Notes on a minibinder for a Brevibacterium DUF302 protein

A methionine on one strand of the target offers a nonpolar resting place for a helix, in a site that also holds several charged side chains. The target is a DUF302 domain-containing protein from Brevibacterium, and the binder has 63 residues and three helices. All structures and binding effects here are computed, not measured.

Target sequence: MDAINHTMLVNRVLSSIKQQRPDLSEHVSHMSGSPAVGVKLQLSRDRSIMFAWVRDKSVVQWMIATPDQTLTPLRSGETVDDIASRLIEAFDRFAD

Starting binder: PPLPGVSPNIALRGTVLVFAARSPEEALRAFMRFVRRDYPEVGEEDRERLRRALRRVIEYHFA

Predicted structure:
Amino acid sequence: MDAINHTMLVNRVLSSIKQQRPDLSEHVSHMSGSPAVGVKLQLSRDRSIMFAWVRDKSVVQWMIATPDQTLTPLRSGETVDDIASRLIEAFDRFAD
Amino acid sequence: PPLPGVSPNIALRGTVLVFAARSPEEALRAFMRFVRRDYPEVGEEDRERLRRALRRVIEYHFA
């Protein structure tokens, strides 16, 4: 997997979140720092949602990680906007 | 959950880093860097406890 393709997807998801929910712009950022590449939505100091490229045994895939410690893969055919929408829904579900 | 009794964010980030890393050393280095950067109030003794807990998760993941 090409690191450039990961960066492009991360940037597009981040932009889609900000476009769909401008009020969340201060909560969303790149998840910086090798090896984790992804998008982070920060609910509070102690809770966040992460969209990250991960390896689970031999399977390498994008996953959404939520404050209940659940990691959920993308579904087939999800668009950038679909991914952003899922991250926003998770943010709203775990807010408060 | 590898790190009970700690911030859910630390536990979640540890899990993501273990899964994202290509080696045990990379996972540990990245995790400790994250804790020092984002949780500087966590003292040295507690950081070492976190290091040991993550090492157990790493052993299962990379075994």

That methionine is target M50, and at the start the binder's first helix covers it with L12, R13 and V16. Binder S7, N9, Y39 and E41 meet the target loop carrying R45 and D46, while binder F19 and H61 hydrogen-bond to the backbone of target R55.

Mutant 1. P8S+R33H scores below the starting design. In the binder, P8 of helix 1 has a backbone hydrogen bond to target Q69, and R33 of helix 2 reaches the backbone of target S34. The mutant cannot be placed reliably, so the fate of these bonds is unknown. The starting design stays.

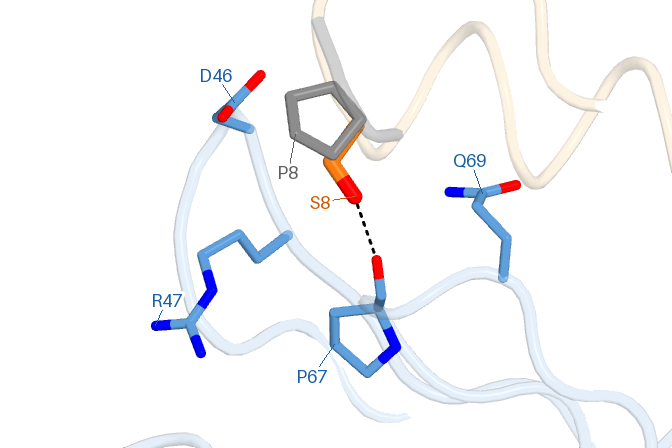
P8S is shown near target D46, R47, P67 and Q69, with the old side chain gray, the new one orange and target residues blue. In every panel, a dashed line is a polar contact in that particular model; the text counts only contacts that most of the models share.

Mutant 2. With F19R+H61F, predicted affinity increases. On helix 1, R19 keeps the phenylalanine's packing against target V54 and L71 and its backbone pairing with R55. It adds another hydrogen bond to that backbone and a salt bridge to target D56, plausibly because arginine combines a nonpolar stem with a charged tip. On helix 3, F61 trades the histidine's hydrogen bond for packing against target R55. Both replacements are carried forward, their separate contributions unknown.

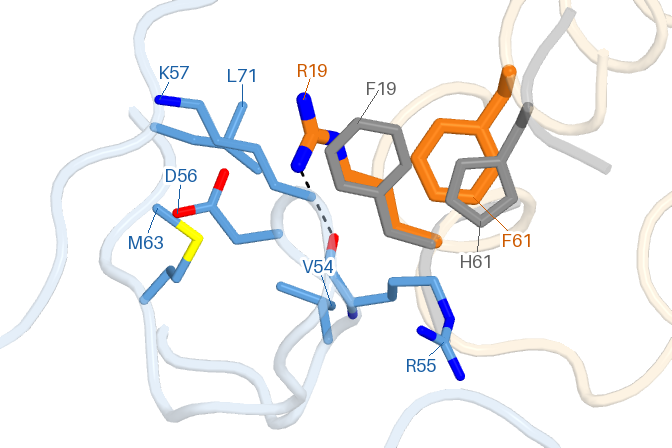
F19R+H61F is shown with target V54, R55, D56 and L71.

Mutant 3. R13Q+A63S is a better predicted binder than mutant 2. Binder R13 lies close to target K40, another positive charge. Glutamine hydrogen-bonds to that lysine instead and still touches target M50, though no longer M31. Relief of repulsion is the likely reason, since the binder's last residue makes no lasting contact in either form. This becomes the best design so far.

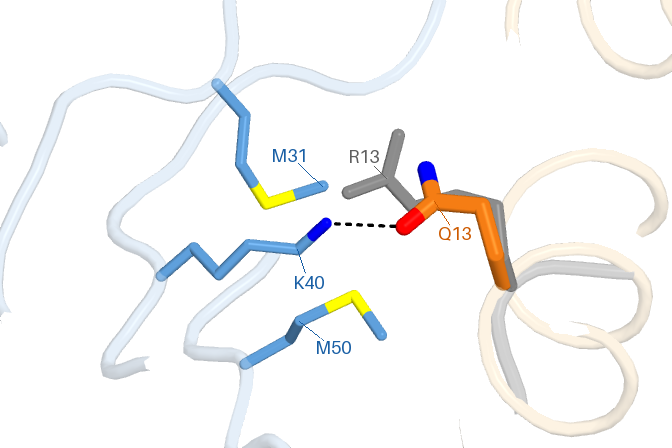
R13Q is shown with target M31, K40 and M50.

Mutant 4. S7Y+A11S+A30V+Y39W scores far below mutant 3. The binder's loop residues S7 and Y39 hydrogen-bond to target D46 and the R45 backbone, respectively, while A11 grazes target Q69 and A30 touches target P35. Three of these side chains grow and may crowd the interface, but no dependable complex emerges to show it.

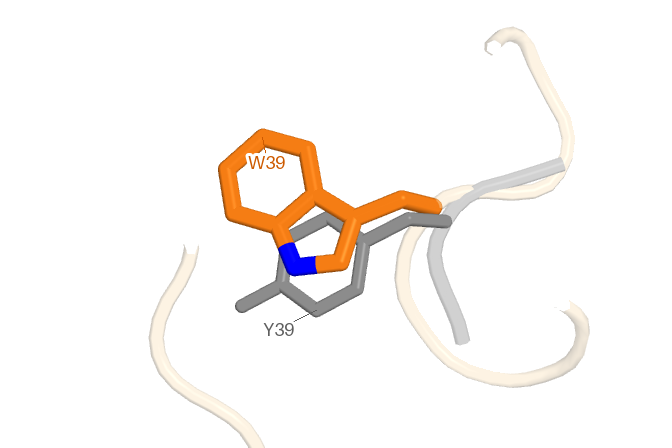
Y39W is shown with the old binder laid onto the new pose and no target residue near enough to draw.

Mutant 5. The modelled interaction gets much weaker with N9D+Y39R+F61Y+F62Q. Binder D9 gains a salt bridge to target K40 but loses the backbone pairing with target D46. Binder R39 lets go of target R45, and neither Y61 nor Q62 holds target R55. One new charge pair apparently cannot offset losses across the site.

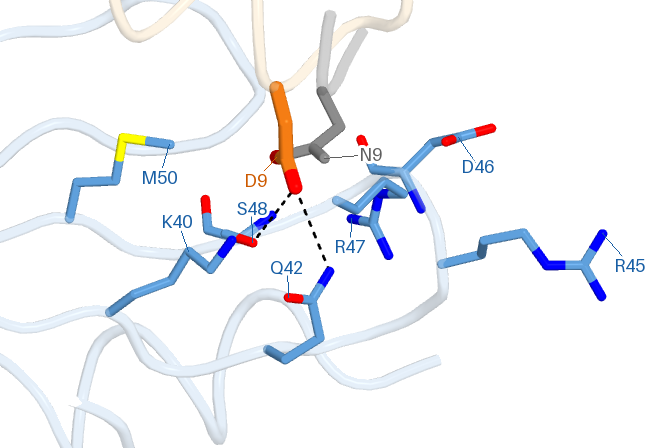
N9D is shown with target K40, D46 and S48.

Mutant 6. A20S+Y39H is far inferior by the score. Binder A20, on helix 1, rests against target A36, and Y39 lies along target R45. Serine adds polarity to a small nonpolar contact, and histidine has less reach than tyrosine. Either could matter, but the mutant's position on the target is uncertain.

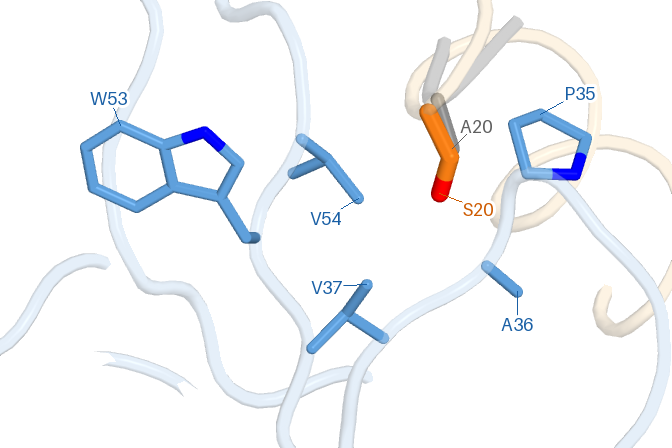
A20S is shown with target P35, A36 and V37.

Mutant 7. For E26A+F61L, predicted affinity decreases sharply. Binder position 26, on helix 2, loses its contact with target P35, and position 61 loses target R55. The bond from binder R33 to the backbone of target G33 also goes. The smaller side chains may fall short of their partners in this pose.

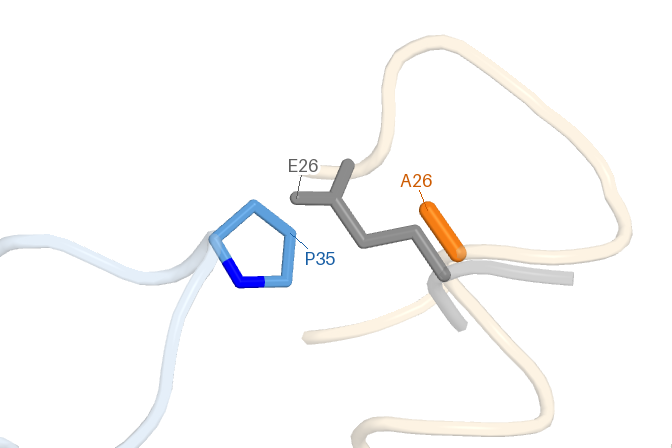
E26A is shown beside target P35.

Mutant 8. N9E+A11Q is a much poorer predicted binder than mutant 3. Binder E9 keeps the backbone pairing with target D46 and adds a salt bridge to target K40 and a bond to the S48 backbone. Binder Q11 remains marginal. The cost may lie nearby, where binder S7 and P8 lose their hydrogen bonds and L12 leaves target A65.

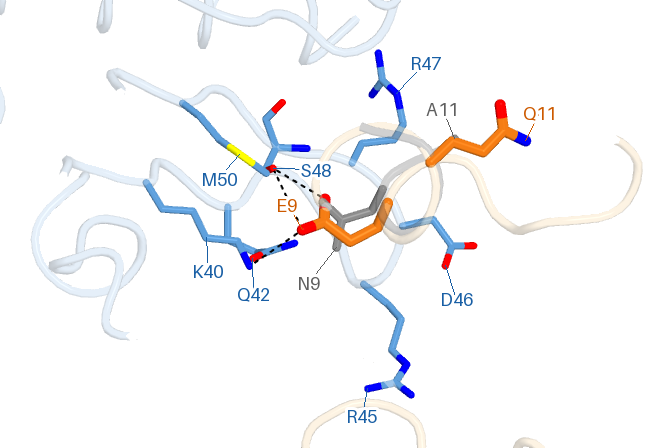
N9E+A11Q is shown with target K40, D46 and S48.

Mutant 9. L12F+Q13R+Y39D+R51Y scores far below the best design so far. It enlarges a binder residue over target M50, restores the arginine that sat near target K40 and removes the ring against target R45. Binder R51, on helix 3, has no regular contact to lose. Without a trustworthy pose, the decline cannot be traced to one replacement.

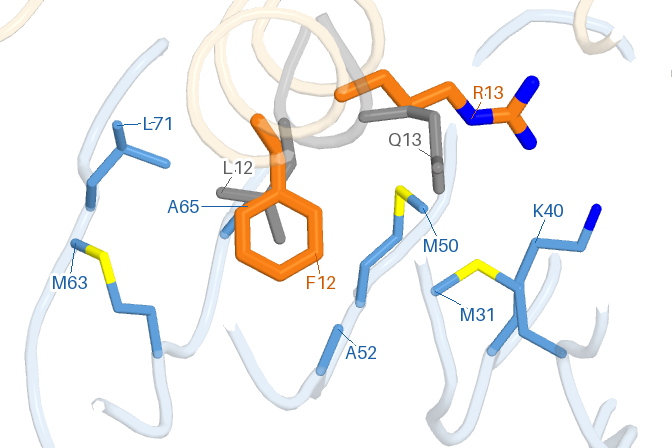
L12F+Q13R is shown with target K40, M50, A65 and L71, the old binder laid onto the new pose.

Mutant 10. Q13M+A30M makes the modelled interaction much weaker. Methionine cannot reproduce the hydrogen bond from binder Q13 to target K40, and at binder position 30 it may be too large beside target P35. Both ideas rest on the old contacts, as the new arrangement is unresolved.

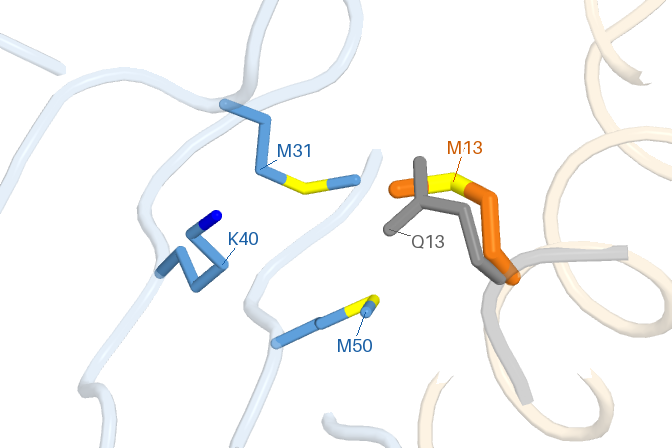
Q13M is shown with target M31, K40 and M50.

Mutant 11. By the score, R33T+Y39W is greatly inferior to mutant 3. Both original side chains hydrogen-bond to the target backbone, at G33 and R45 respectively. Threonine is much shorter than arginine and tryptophan lacks tyrosine's hydroxyl, so both bonds may be lost, although no reliable placement confirms this.

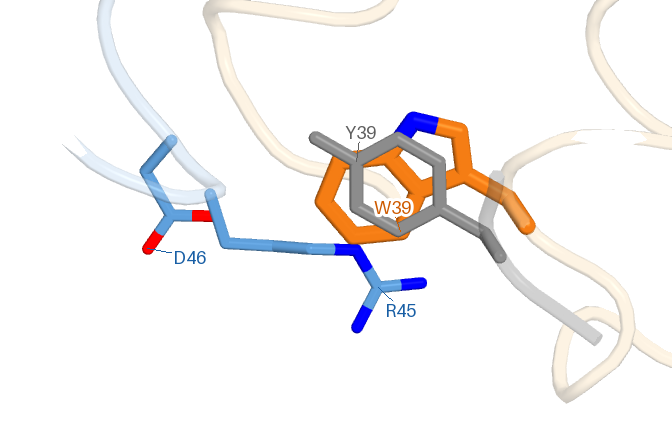
Y39W is shown with target R45 and D46.

Mutant 12. Predicted affinity decreases steeply with N9M+A11V. Binder N9 hydrogen-bonds to target D46 and S48, whereas A11 only brushes target Q69. A nonpolar residue may suit the surroundings of position 9 poorly, but the binding mode is unsettled and valine could also strain helix 1.

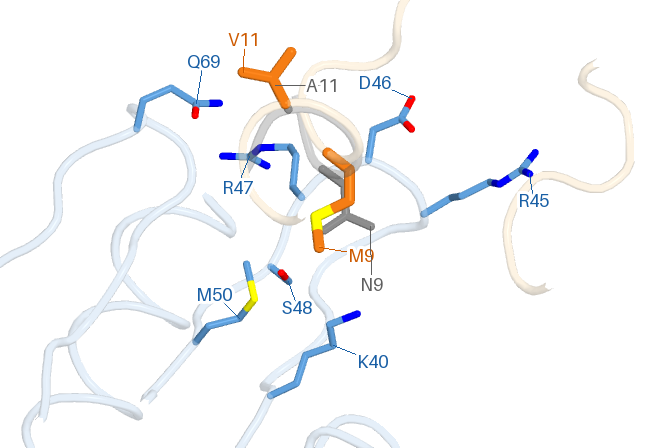
N9M+A11V is shown with target D46, S48 and Q69.

Mutant 13. P1N+F31Y+R33E+Y39F is a far poorer predicted binder. Binder F39 still lies against target R45 but has no hydroxyl for its backbone, and E33 loses the bond to target G33. Binder N9 also loses its hydrogen bonds, while positions 1 and 31 stay out of steady contact. The missing polar links are a plausible cause. Mutant 3 remains the best design so far.

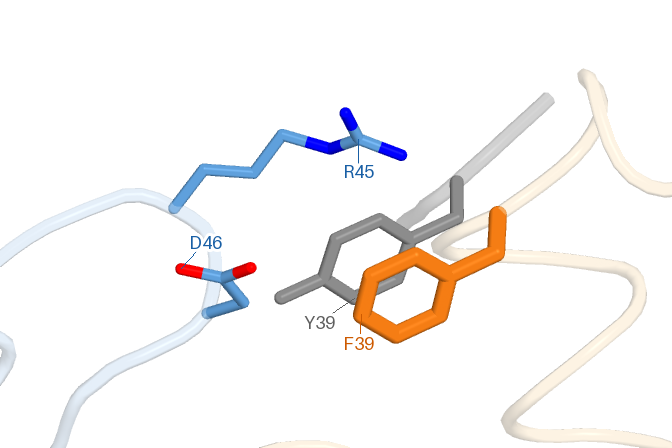
Y39F is shown with target R45 and D46.

Mutant 14. L12F+S23D+F34E+D46H scores above mutant 3, and the pose shifts. Binder F12 keeps target M50, A65 and Q69 and exchanges T66 for L71, a largely nonpolar setting that seems to suit a ring. On helix 2, E34 gains a hydrogen bond to target S32. Binder D23 only skims target S34, and the binder's own position 46 makes no lasting contact. Binder Y60 now meets target K57, while N9 trades its earlier hydrogen bonds for a new one to target D46. All four replacements are carried forward, with none isolated as the cause. L12F also appears in mutant 9, so a failed combination need not rule out each member.

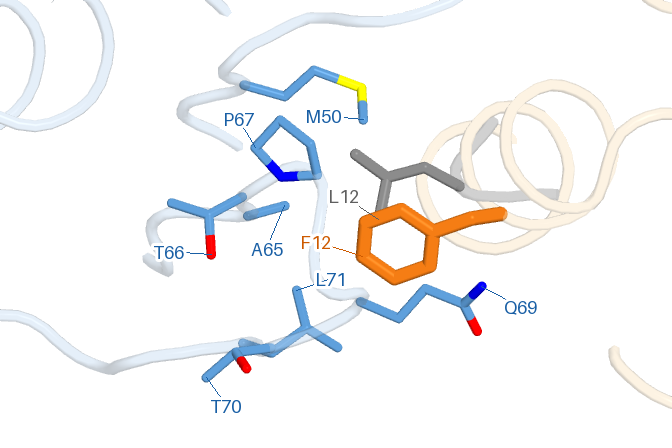
L12F is shown with target M50, A65, Q69 and L71.

Mutant 15. Relative to mutant 14, F61D+F62W gives a much weaker modelled interaction. In the shifted pose, binder F61 rests on target D56 and pairs with the backbone of target K57. Aspartate puts a negative charge beside that D56, probably causing repulsion. Binder W62 also keeps little of the phenylalanine's contact with target R55.

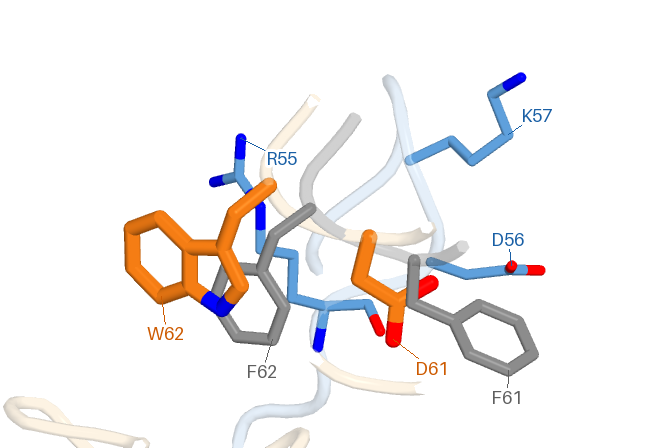
F61D+F62W is shown with target R55, D56 and K57.

Mutant 16. V16D+R19N+Y39S+F62V scores far below mutant 14. The original residues lie against target M50, V54, R45 and R55, respectively. Placing a charge against the methionine while shortening the other three side chains plausibly undermines much of the interface, but no credible complex is available to check.

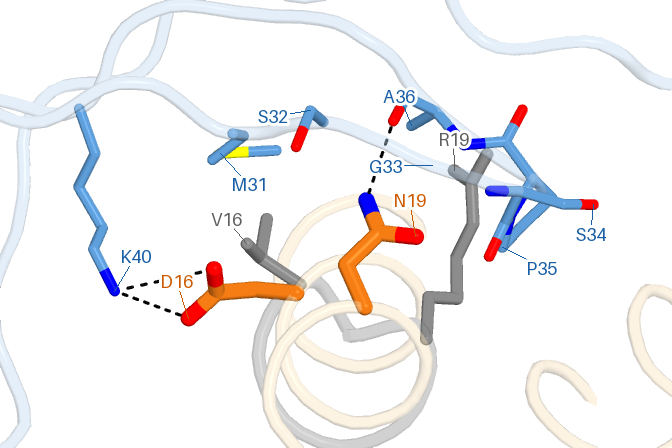
R19N+V16D is shown with target M31, S32, P35 and K40, the old binder laid onto the new pose.

Mutant 17. With E34D+F61L, predicted affinity decreases greatly. Binder D34 keeps the charge but loses the hydrogen bond to target S32, perhaps because it is one carbon shorter. Binder L61 touches target R55 in place of D56 and K57. Both replacements look conservative, yet each alters a contact.

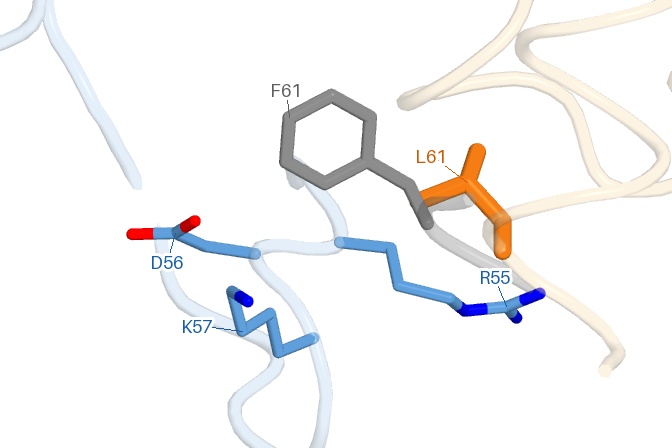
F61L is shown with target R55, D56 and K57.

The best design overall is mutant 14, which carries L12F+R13Q+F19R+S23D+F34E+D46H+H61F+A63S. It is a far better predicted binder than the start, and its interface is modelled with confidence.

Final binder: PPLPGVSPNIAFQGTVLVRAARDPEEALRAFMREVRRDYPEVGEEHRERLRRALRRVIEYFFS

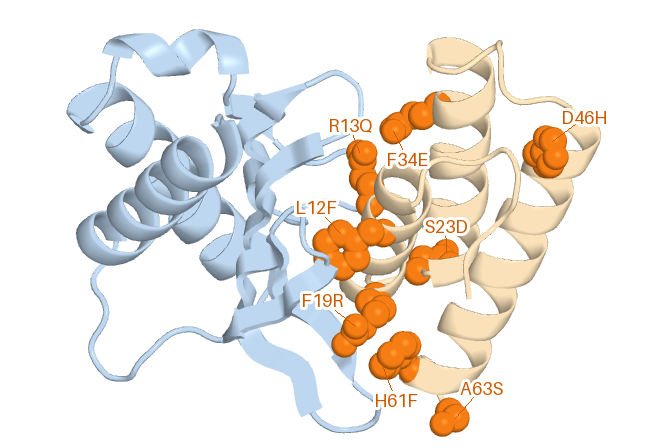
The final complex is shown with the target pale blue, the binder pale orange and the side chains that differ from the start as orange spheres.

The predictions favor a helix that covers target M50 with nonpolar side chains, here binder F12 and V16, alongside a neutral glutamine at position 13. They favor arginine at binder position 19, lying against target V54 and bonding to the R55 backbone. The links from binder Q13 to target K40 and from binder R19 to target D56 are absent from the final pose, so neither appears essential.

Around this core, the predictions favor small polar S7 and N9 facing target D46, Y39 and acidic E41 holding target R45, and a glutamate at position 34 reaching target S32. The binder's aromatic Y60, F61 and F62 cover target R55 to K57, with S63 adding a hydrogen bond to that lysine.

They disfavor like charges near target K40 or D56, and new salt bridges that come with the loss of existing contacts. Every mutant that replaces binder N9, R33, Y39 or F61 scores lower, although R33 has no contact in the final pose. Each of those mutants also carries other replacements, so these preferences are inferred from combinations.